# Side-chain changes in a minibinder against an Agathobacter ABC transporter domain

The surface covered by the binder was a largely helical patch of phenylalanines and other nonpolar residues, bordered by arginine, lysine and glutamate. It belonged to an ABC transporter domain-containing protein from Agathobacter, and the sequence used may be only one domain of that protein. All structures and outcomes here were computed, and no binding was measured.

Target sequence: MNALEFEHIYFRRGYFTLSDVSFCIKIGETVAVSGRSGCGKTTLFELMGNVVKPDGGFIRYFGKEMYEDEANIRRNMSLMFEEPNFNGERRAEQFAREFKKIEPSFDLEGFRARLDCFGLDEKKRIRMYSKGMRKKMMLAFFLSRNPRLLLMDEPTGGLDTRSRTEVFDMIEAYRREHELTVLFSTHQKDDISDYANRILHMENGGIQ

Starting 72-residue binder: MKKYRGPYKYIFEVLDAFEDIDDDDFNDDLVSILIFYLSLFSDVDLDPEEVLKTKSKEEIVKILKEKFKEYE

Here is the predicted structure of the unmutated complex.
Amino acid sequence: MNALEFEHIYFRRGYFTLSDVSFCIKIGETVAVSGRSGCGKTTLFELMGNVVKPDGGFIRYFGKEMYEDEANIRRNMSLMFEEPNFNGERRAEQFAREFKKIEPSFDLEGFRARLDCFGLDEKKRIRMYSKGMRKKMMLAFFLSRNPRLLLMDEPTGGLDTRSRTEVFDMIEAYRREHELTVLFSTHQKDDISDYANRILHMENGGIQ
Amino acid sequence: MKKYRGPYKYIFEVLDAFEDIDDDDFNDDLVSILIFYLSLFSDVDLDPEEVLKTKSKEEIVKILKEKFKEYE
């Protein structure tokens, strides 16, 4: 069964295009999306997350188009961009506590535990986190939404080797108790060889 | 409970739920976090400062619903 399907997808925004793109991701896969800088990986992740709509074709999530089961699909999908629009003046604990008011199913205690596992002080303002610390905090947050599908644009970009290992260790810890399908973009060959069981190569409006 | 249709059906459901949040829990941080959350579901450009200017919870929900309706 597929977690994500692109069927004959067409999309154009400025210079970025997809023309007749089809692929599927099976439930439980960990897939790396590779391609050179500026090839449109962020836009692909926007399409996969249904942030933007294709100009043609169909995208399916666990066999359904977004309109068929939107509330359930969105609750089970986490989309982590490289540069999220966080208000940096908030503390991580404050952000999560307020977020739980909007999404009551959010696992606030799991979030605190994941921050603790990363060694992050939840009472520190987010702007005081390094780029690497913010990426770890974002992963902790998006996993605490209890997703079945996790989409990450450059989750390890700019991280040292230890931090990359910690990110993937956190994902694998989550997998011990949850079914998870993962797609992530990366330029790091070690991330691909160590963690991905499949590669999608993105080039000139096409995907392998 | 809800009967929305169209590309922003879920966003309108989120906004209805947001409007039902207890007034004692309402604050500017919550509005900023709402705007962050909505950005996960669409590329409609939302400006937190514009939304936060002296508005009640109900007015914020109305403004955001109207904004998304412009893109339907």
């Amino acid at each position: 069964m597929n977690a994500l399907e692109f069927e004959h997808i067409y999309f154009r925004r400025g210079y970025f295009t997809l023309s007749d793109v089809s692929f599927c991701i099976k439930i439980g896969e960990t897939v790396a999306v590779s391609g050179r800088s500026g090839c449109g990986k962020t836009t692909l992740f926007e399409l996969m997350g249904n942030v933007v709509k294709p100009d043609g074709g169909f995208i399916r999530y666990f066999g359904k188009e977004m309109y068929e089961d939107e509330a359930n699909i969105r609750r089970n999908m986490s989309l982590m961009f490289e540069e999220p629009n966080f208000n940096g003046e908030r503390r991580a604990e404050q952000f999560a506590r307020e977020f739980k008011k909007i999404e009551p199913s959010f696992d606030l205690e799991g979030f605190r535990a994941r921050l603790d596992c990363f060694g992050l002080d939840e009472k520190k303002r987010i702007r005081m986190y390094s780029k690497g610390m913010r990426k770890k905090m974002m992963l902790a947050f998006f996993l605490s939404r209890n997703p079945r599908l996790l989409l990450m644009d450059e989750p390890t970009g700019g991280l040292d080797t230890r931090s990359r290992t910690e990110v993937f260790d956190m994902i694998e810890a989550y997998r011990r108790e949850h079914e998870l399908t993962v797609l992530f973009s990366t330029h790091q060959k070690d991330d691909i060889s160590d963690y991905a069981n499949r590669i999608l190569h993105m080039e000139n409006g096409g995907i392998q | 409970m809800k009967k929305y249709r169209g590309p922003y059906k879920y966003i309108f459901e989120v906004l209805d739920a947001f409007e039902d949040i207890d007034d004692d829990d309402f604050n500017d941080d919550l509005v900023s976090i709402l705007i962050f959350y909505l950005s996960l579901f669409s590329d409609v450009d939302l400006d937190p400062e514009e939304v936060l200017k002296t508005k009640s919870k109900e007015e914020i929900v109305k403004i955001l619903k109207e904004k998304f309706k412009e893109y339907e």

The binder's second helix laid I33, F36, Y37 and L40 against a nonpolar patch formed by target F86, F95, F99, I102, F141 and F142. Binder D25, N27, D29 and S32 made polar contacts with target R90, Q94, E98 and K101. Elsewhere, binder Y10 and F41 rested on target R74, and binder D43 paired its backbone with target V51. Each round changed the best design so far and was compared with it.

## Round 1: D29M

Binder D29, in the second helix, formed a salt bridge and a backbone hydrogen bond with target R90 and a hydrogen bond with target Q94. With methionine there, predicted affinity fell sharply, and the change was dropped. The variant had no reliable pose. Methionine cannot pair with arginine's charge, which probably removed an anchor.

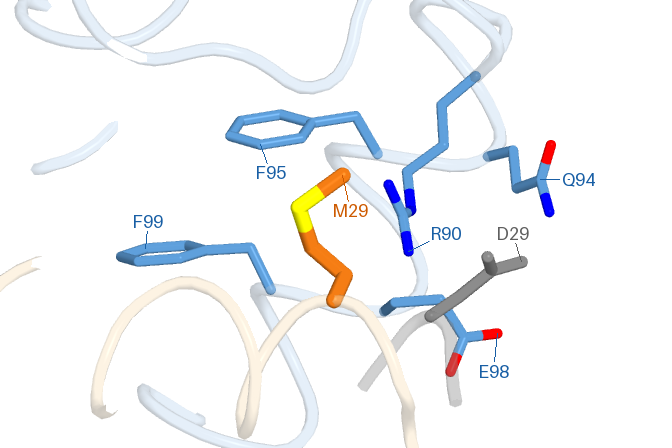
D29M laid onto the earlier pose near target R90, Q94 and E98, with the old side chain gray, the new one orange and target residues blue. The close-ups each come from a single predicted structure, whose polar contacts are dashed; the text counts only contacts that most of the models share.

## Round 2: F18S

Binder F18, in the first helix, only grazed target I102. The serine variant scored far below the starting design and was discarded. S18 made no steady target contact, and binder Y10 lost its packing on target E70, A71 and R74, although binder P7 reached target A71. The phenylalanine may have supported the binder's own fold and thereby positioned the first helix.

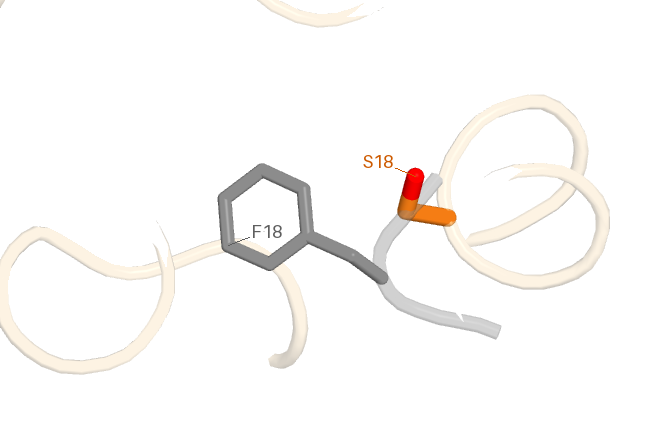
F18S, with the old binder laid onto the new pose and no target residue close enough to draw.

## Round 3: Y10W and D28N

Binder Y10, in the first helix, packed against target E70, A71 and R74, while D28, in the second, brushed target R90. The double variant was expected to be a much weaker binder and was rejected. It could not be placed with confidence. Tryptophan may have been too bulky, or the charge lost near R90 may have mattered; the two effects could not be separated.

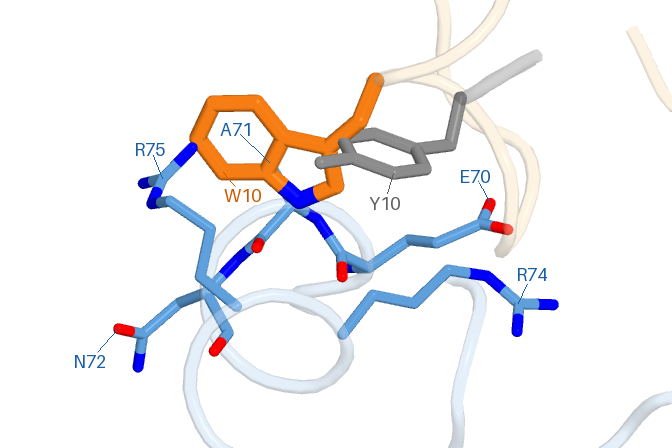
Y10W laid onto the earlier pose beside target E70, A71 and R74.

## Round 4: L34P

Binder L34 lay within the second helix, in slight contact with target I102. Proline was predicted to weaken binding greatly, so leucine stayed. No dependable pose emerged. Proline lacks the backbone NH needed for helical hydrogen bonding and probably distorted the main binding helix.

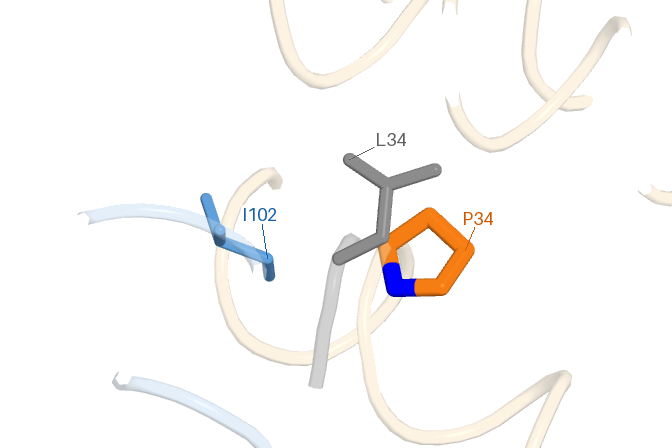
L34P beside target I102.

## Round 5: S42N

Binder S42, in the loop after the second helix, lightly touched target V51. Asparagine made a far poorer predicted binder and was not kept. The pose became uncertain, an effect that so slight a contact did not explain.

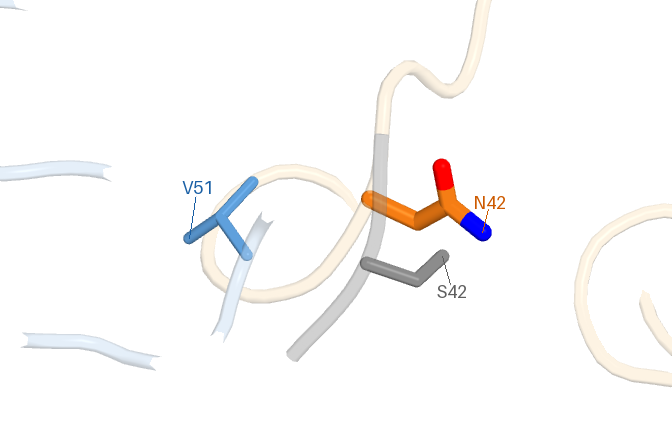
S42N beside target V51.

## Round 6: I33V

Binder I33, in the second helix, packed against target R90, F95, E98, F99 and I102. Predicted affinity rose with valine, and this variant became the best design so far. V33 kept those contacts except the one with R90, while binder D29 gained packing on target E98. Removing a methylene group may have let the helix settle more comfortably while preserving a branched, nonpolar side chain.

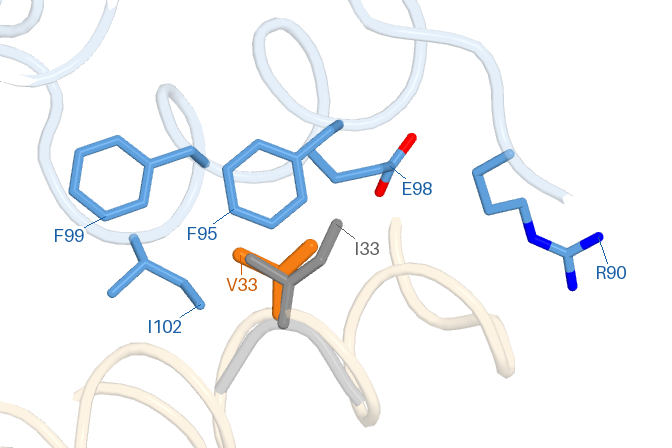
I33V among target R90, F95, E98, F99 and I102.

## Round 7: L40F

Binder L40, late in the second helix, rested on target F142. Phenylalanine left predicted affinity about the same, and leucine was retained. F40 packed on the same residue, suggesting that either nonpolar side chain served and that the ring added little.

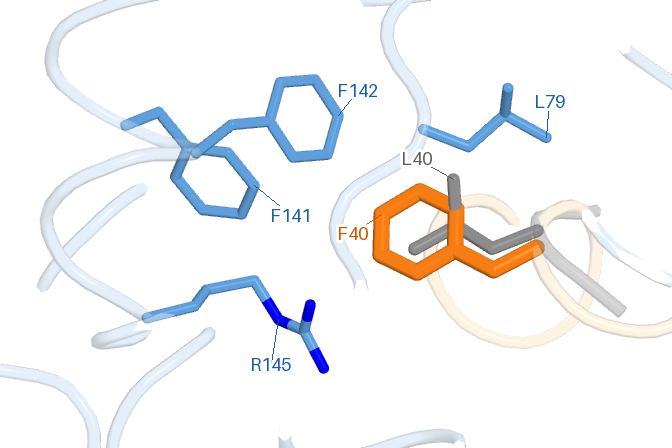
L40F near target L79, F141, F142 and R145.

## Round 8: F41E

Binder F41, at the end of the second helix, lay against target R74. The glutamate variant scored below the best design so far and was set aside. E41 still packed on R74 and even formed a salt bridge with it. That ion pair apparently did not repay the loss of nonpolar surface and the cost of partly stripping water from a carboxylate.

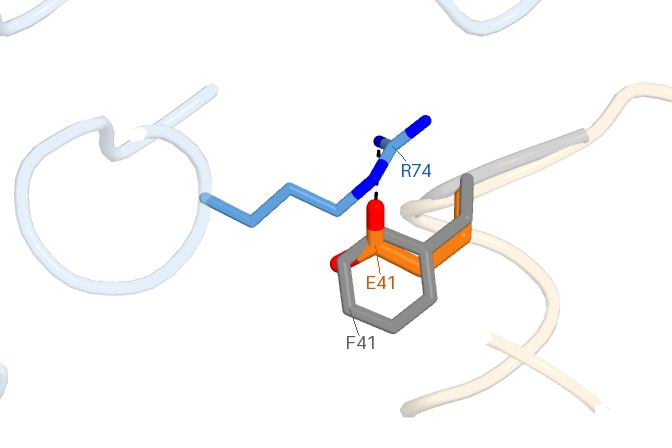
F41E beside target R74.

## Round 9: L30R

Binder L30, early in the second helix, packed on target E98, K101 and I102. Arginine lowered predicted affinity steeply and was rejected. R30 formed a salt bridge with E98, but lost the leucine's packing and brought a positive charge close to K101. Binder D25 also lost its contacts with that lysine. Repulsion and lost packing probably outweighed the new ion pair and the hydrogen bonds gained elsewhere.

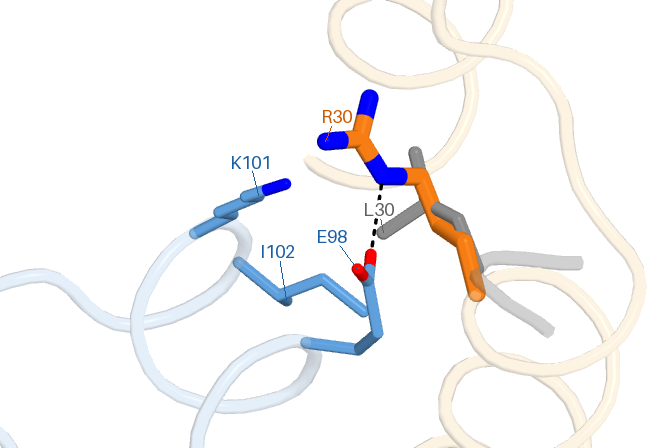
L30R beside target E98, K101 and I102.

## Round 10: F36E and S42M

Binder F36, midway along the second helix, sat among target F86, F95 and F141, and S42 skimmed target V51. Together the changes were predicted to weaken binding severely, and neither was kept. The pose shifted: E36 bonded to the backbone of target N87 and paired with target R90, while binder V33 and Y37 left target I102. M42 still made only marginal contact with V51. A carboxylate plausibly suited the aromatic cluster poorly, but S42M may also have contributed.

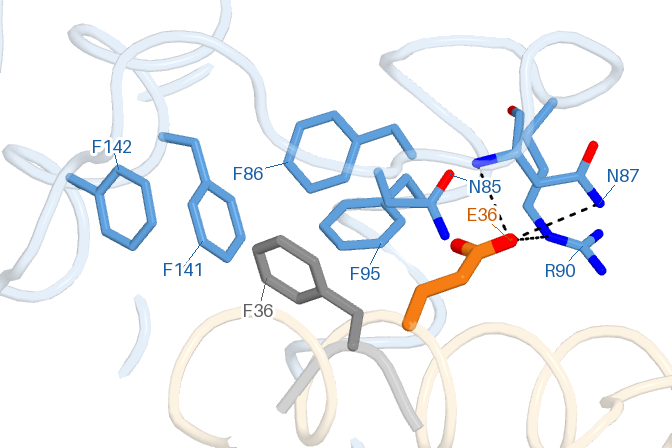
F36E near target F86, N87, R90, F95 and F141.

## Round 11: F36W and F41L

Binder F36 contacted target F86, F95 and F141, and F41 contacted target R74. The double variant was expected to be a stronger binder and became the best design so far, with V33 retained. W36 kept the phenylalanine's partners and also reached target F99, M138 and F142, while L41 still packed on R74. Binder L40 gained target F81, and binder Y37 lost its hydrogen bond to target E103. Fuller filling of the nonpolar pocket by the indole ring was a plausible cause, although neither change was tested alone.

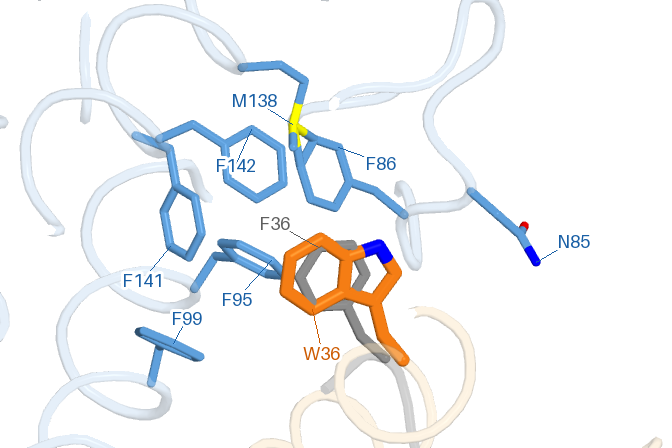
F36W among target F86, F95, F99, M138, F141 and F142.

## Round 12: Y4R

Binder Y4, in the N-terminal loop, had no steady target contact. Predicted affinity fell with arginine, and tyrosine stayed. R4 packed against target K53, while binder Y37 traded its packing on target I102 for hydrogen bonds to target E103 and R145. Placing arginine beside a lysine may have been unfavorable, as may the lost packing.

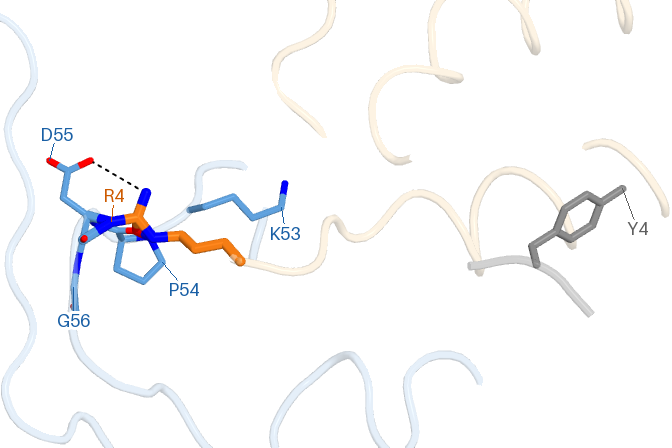
Y4R near target K53 and P54, with the old binder laid onto the new pose.

## Round 13: K3R

Binder K3, in the same loop, also had no lasting contact with the target. The arginine variant scored about level with the best design so far and was not adopted. R3 likewise found no partner, consistent with a charge-preserving swap away from the interface.

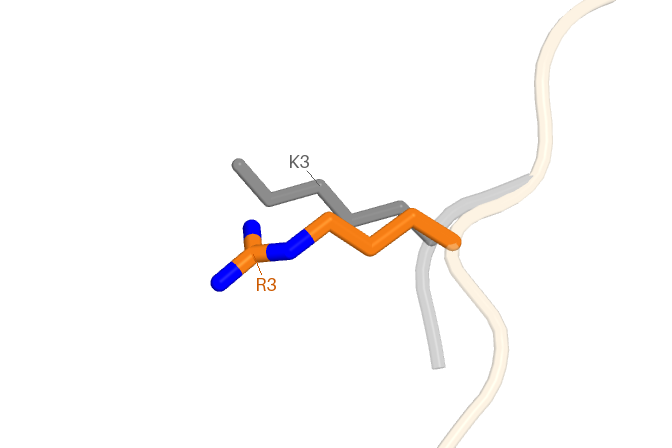
K3R, with no target residue close enough to draw.

## Round 14: S42F

Binder S42 again had only its slight contact with target V51. Phenylalanine gave a poorer predicted binder and was dropped. F42 packed on target R74, which binder L41 no longer did. Despite new hydrogen bonds elsewhere, binder W36 lost target F99 and binder Y37 lost target I102. The ring may have competed with L41 and nudged the helix out of position.

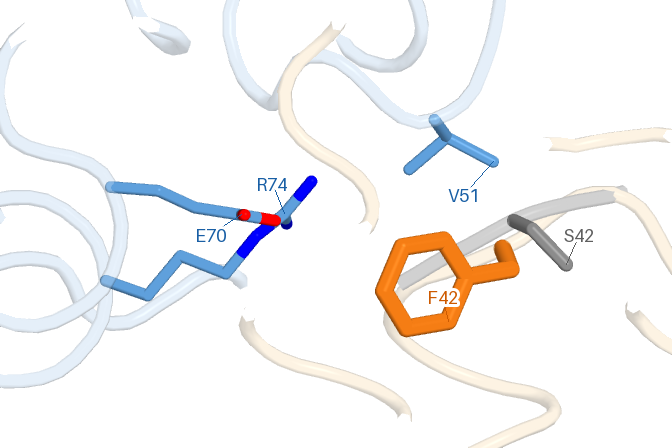
S42F near target V51, E70 and R74.

## Round 15: N27Y and D29Q

Binder N27, in the loop before the second helix, hydrogen-bonded to target E98. Binder D29 packed on E98 and held target R90 through a salt bridge and a backbone hydrogen bond. The pair of changes scored far below the best design so far and was discarded. No convincing pose was found. As in round 1, losing the charge at position 29 was a likely factor, though the bulky tyrosine could have shared responsibility.

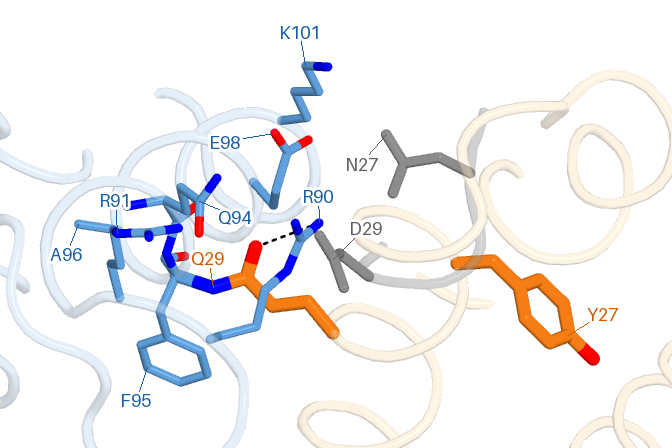
N27Y and D29Q near target R90, Q94, E98 and K101.

## Round 16: K9H and S42F

Binder K9, in the first helix, hydrogen-bonded to the backbone of target Y67, and S42 grazed target V51. Predicted affinity fell a long way, and both changes were rejected. H9 made a backbone hydrogen bond to target E70 instead, while F42 took over target R74 with the same packing losses as in round 14. Because S42F alone had cost less, K9H probably added to the penalty, perhaps because histidine could not reach Y67.

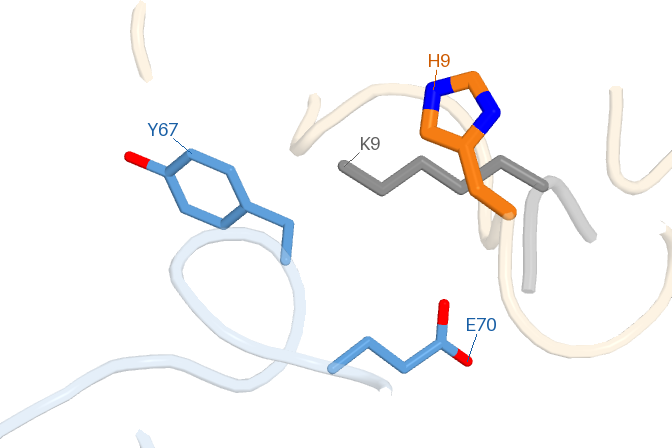
K9H beside target Y67 and E70.

## Round 17: A17I

Binder A17, in the first helix, made no consistent target contact. With isoleucine, predicted affinity was essentially unchanged, so alanine remained. I17 reached target I102, but binder Y37 lost its packing there. One nonpolar contact seemed simply to replace another.

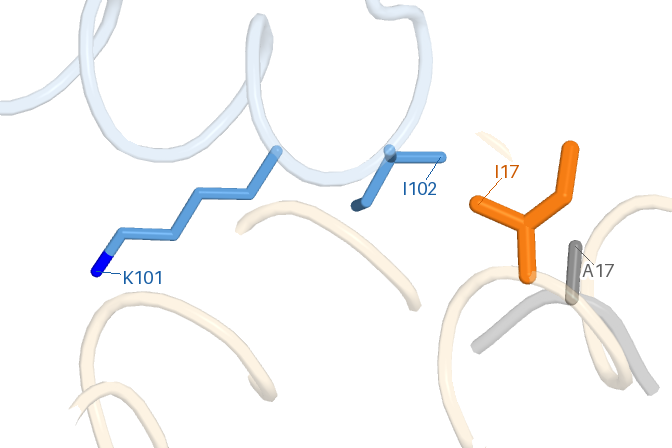
A17I near target K101 and I102.

## Round 18: L41D

Binder L41 packed against target R74 at the end of the second helix. The aspartate variant was expected to be a far weaker binder and was not kept. Its pose could not be established. Together with round 8, this suggested that the position favored nonpolar packing against the arginine over an opposite charge. Aspartate's short reach and low helix propensity may have compounded the loss.

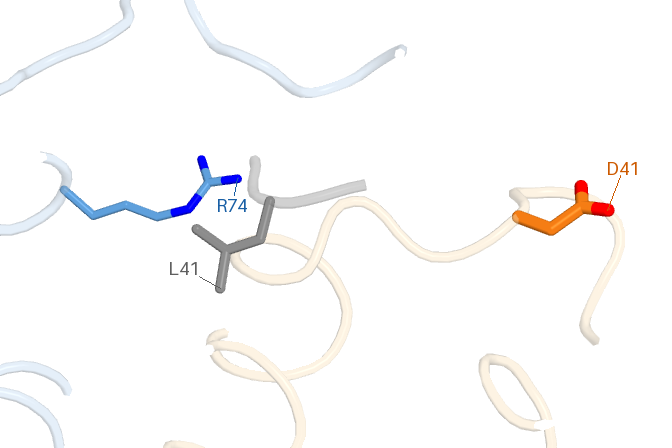
L41D laid onto the earlier pose beside target R74.

## The final design

The best design overall came from round 11 and carried I33V, F36W and F41L. It was a far better predicted binder than the start, and its interface was modelled with confidence.

Final binder sequence: MKKYRGPYKYIFEVLDAFEDIDDDDFNDDLVSVLIWYLSLLSDVDLDPEEVLKTKSKEEIVKILKEKFKEYE

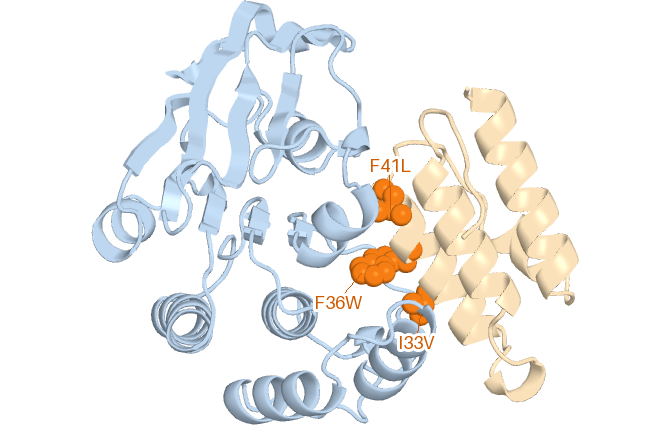
The final complex, with the target pale blue, the binder pale orange and side chains that differ from the start shown as orange spheres.

## What the predictions favored on this surface

The predictions favored an unbroken second helix with a nonpolar face. That face carried leucine at binder position 30 against target E98, K101 and I102, and a compact valine at 33 against target F95 and F99. A large aromatic at 36 filled the pocket lined by target F86, M138, F141 and F142, with tryptophan arriving together with leucine at 41. Leucine or phenylalanine served at 40, and nonpolar side chains were preferred at 41 against target R74.

Around this core, the favored designs kept binder D29 paired with target R90, binder N27 and D25 bonded to target E98 and K101, and binder K9 and Y10 against target Y67, E70, A71 and R74. Several of these were changed only in combination or not at all, so their individual importance remained uncertain.

The predictions argued against proline in the binding helix, larger side chains at 42, and arginine beside the target's lysines. They also favored keeping F18, despite its slight target contact. Trading nonpolar packing for a salt bridge was disfavored at 30 and 41, and probably at 36, even though the ion pair formed.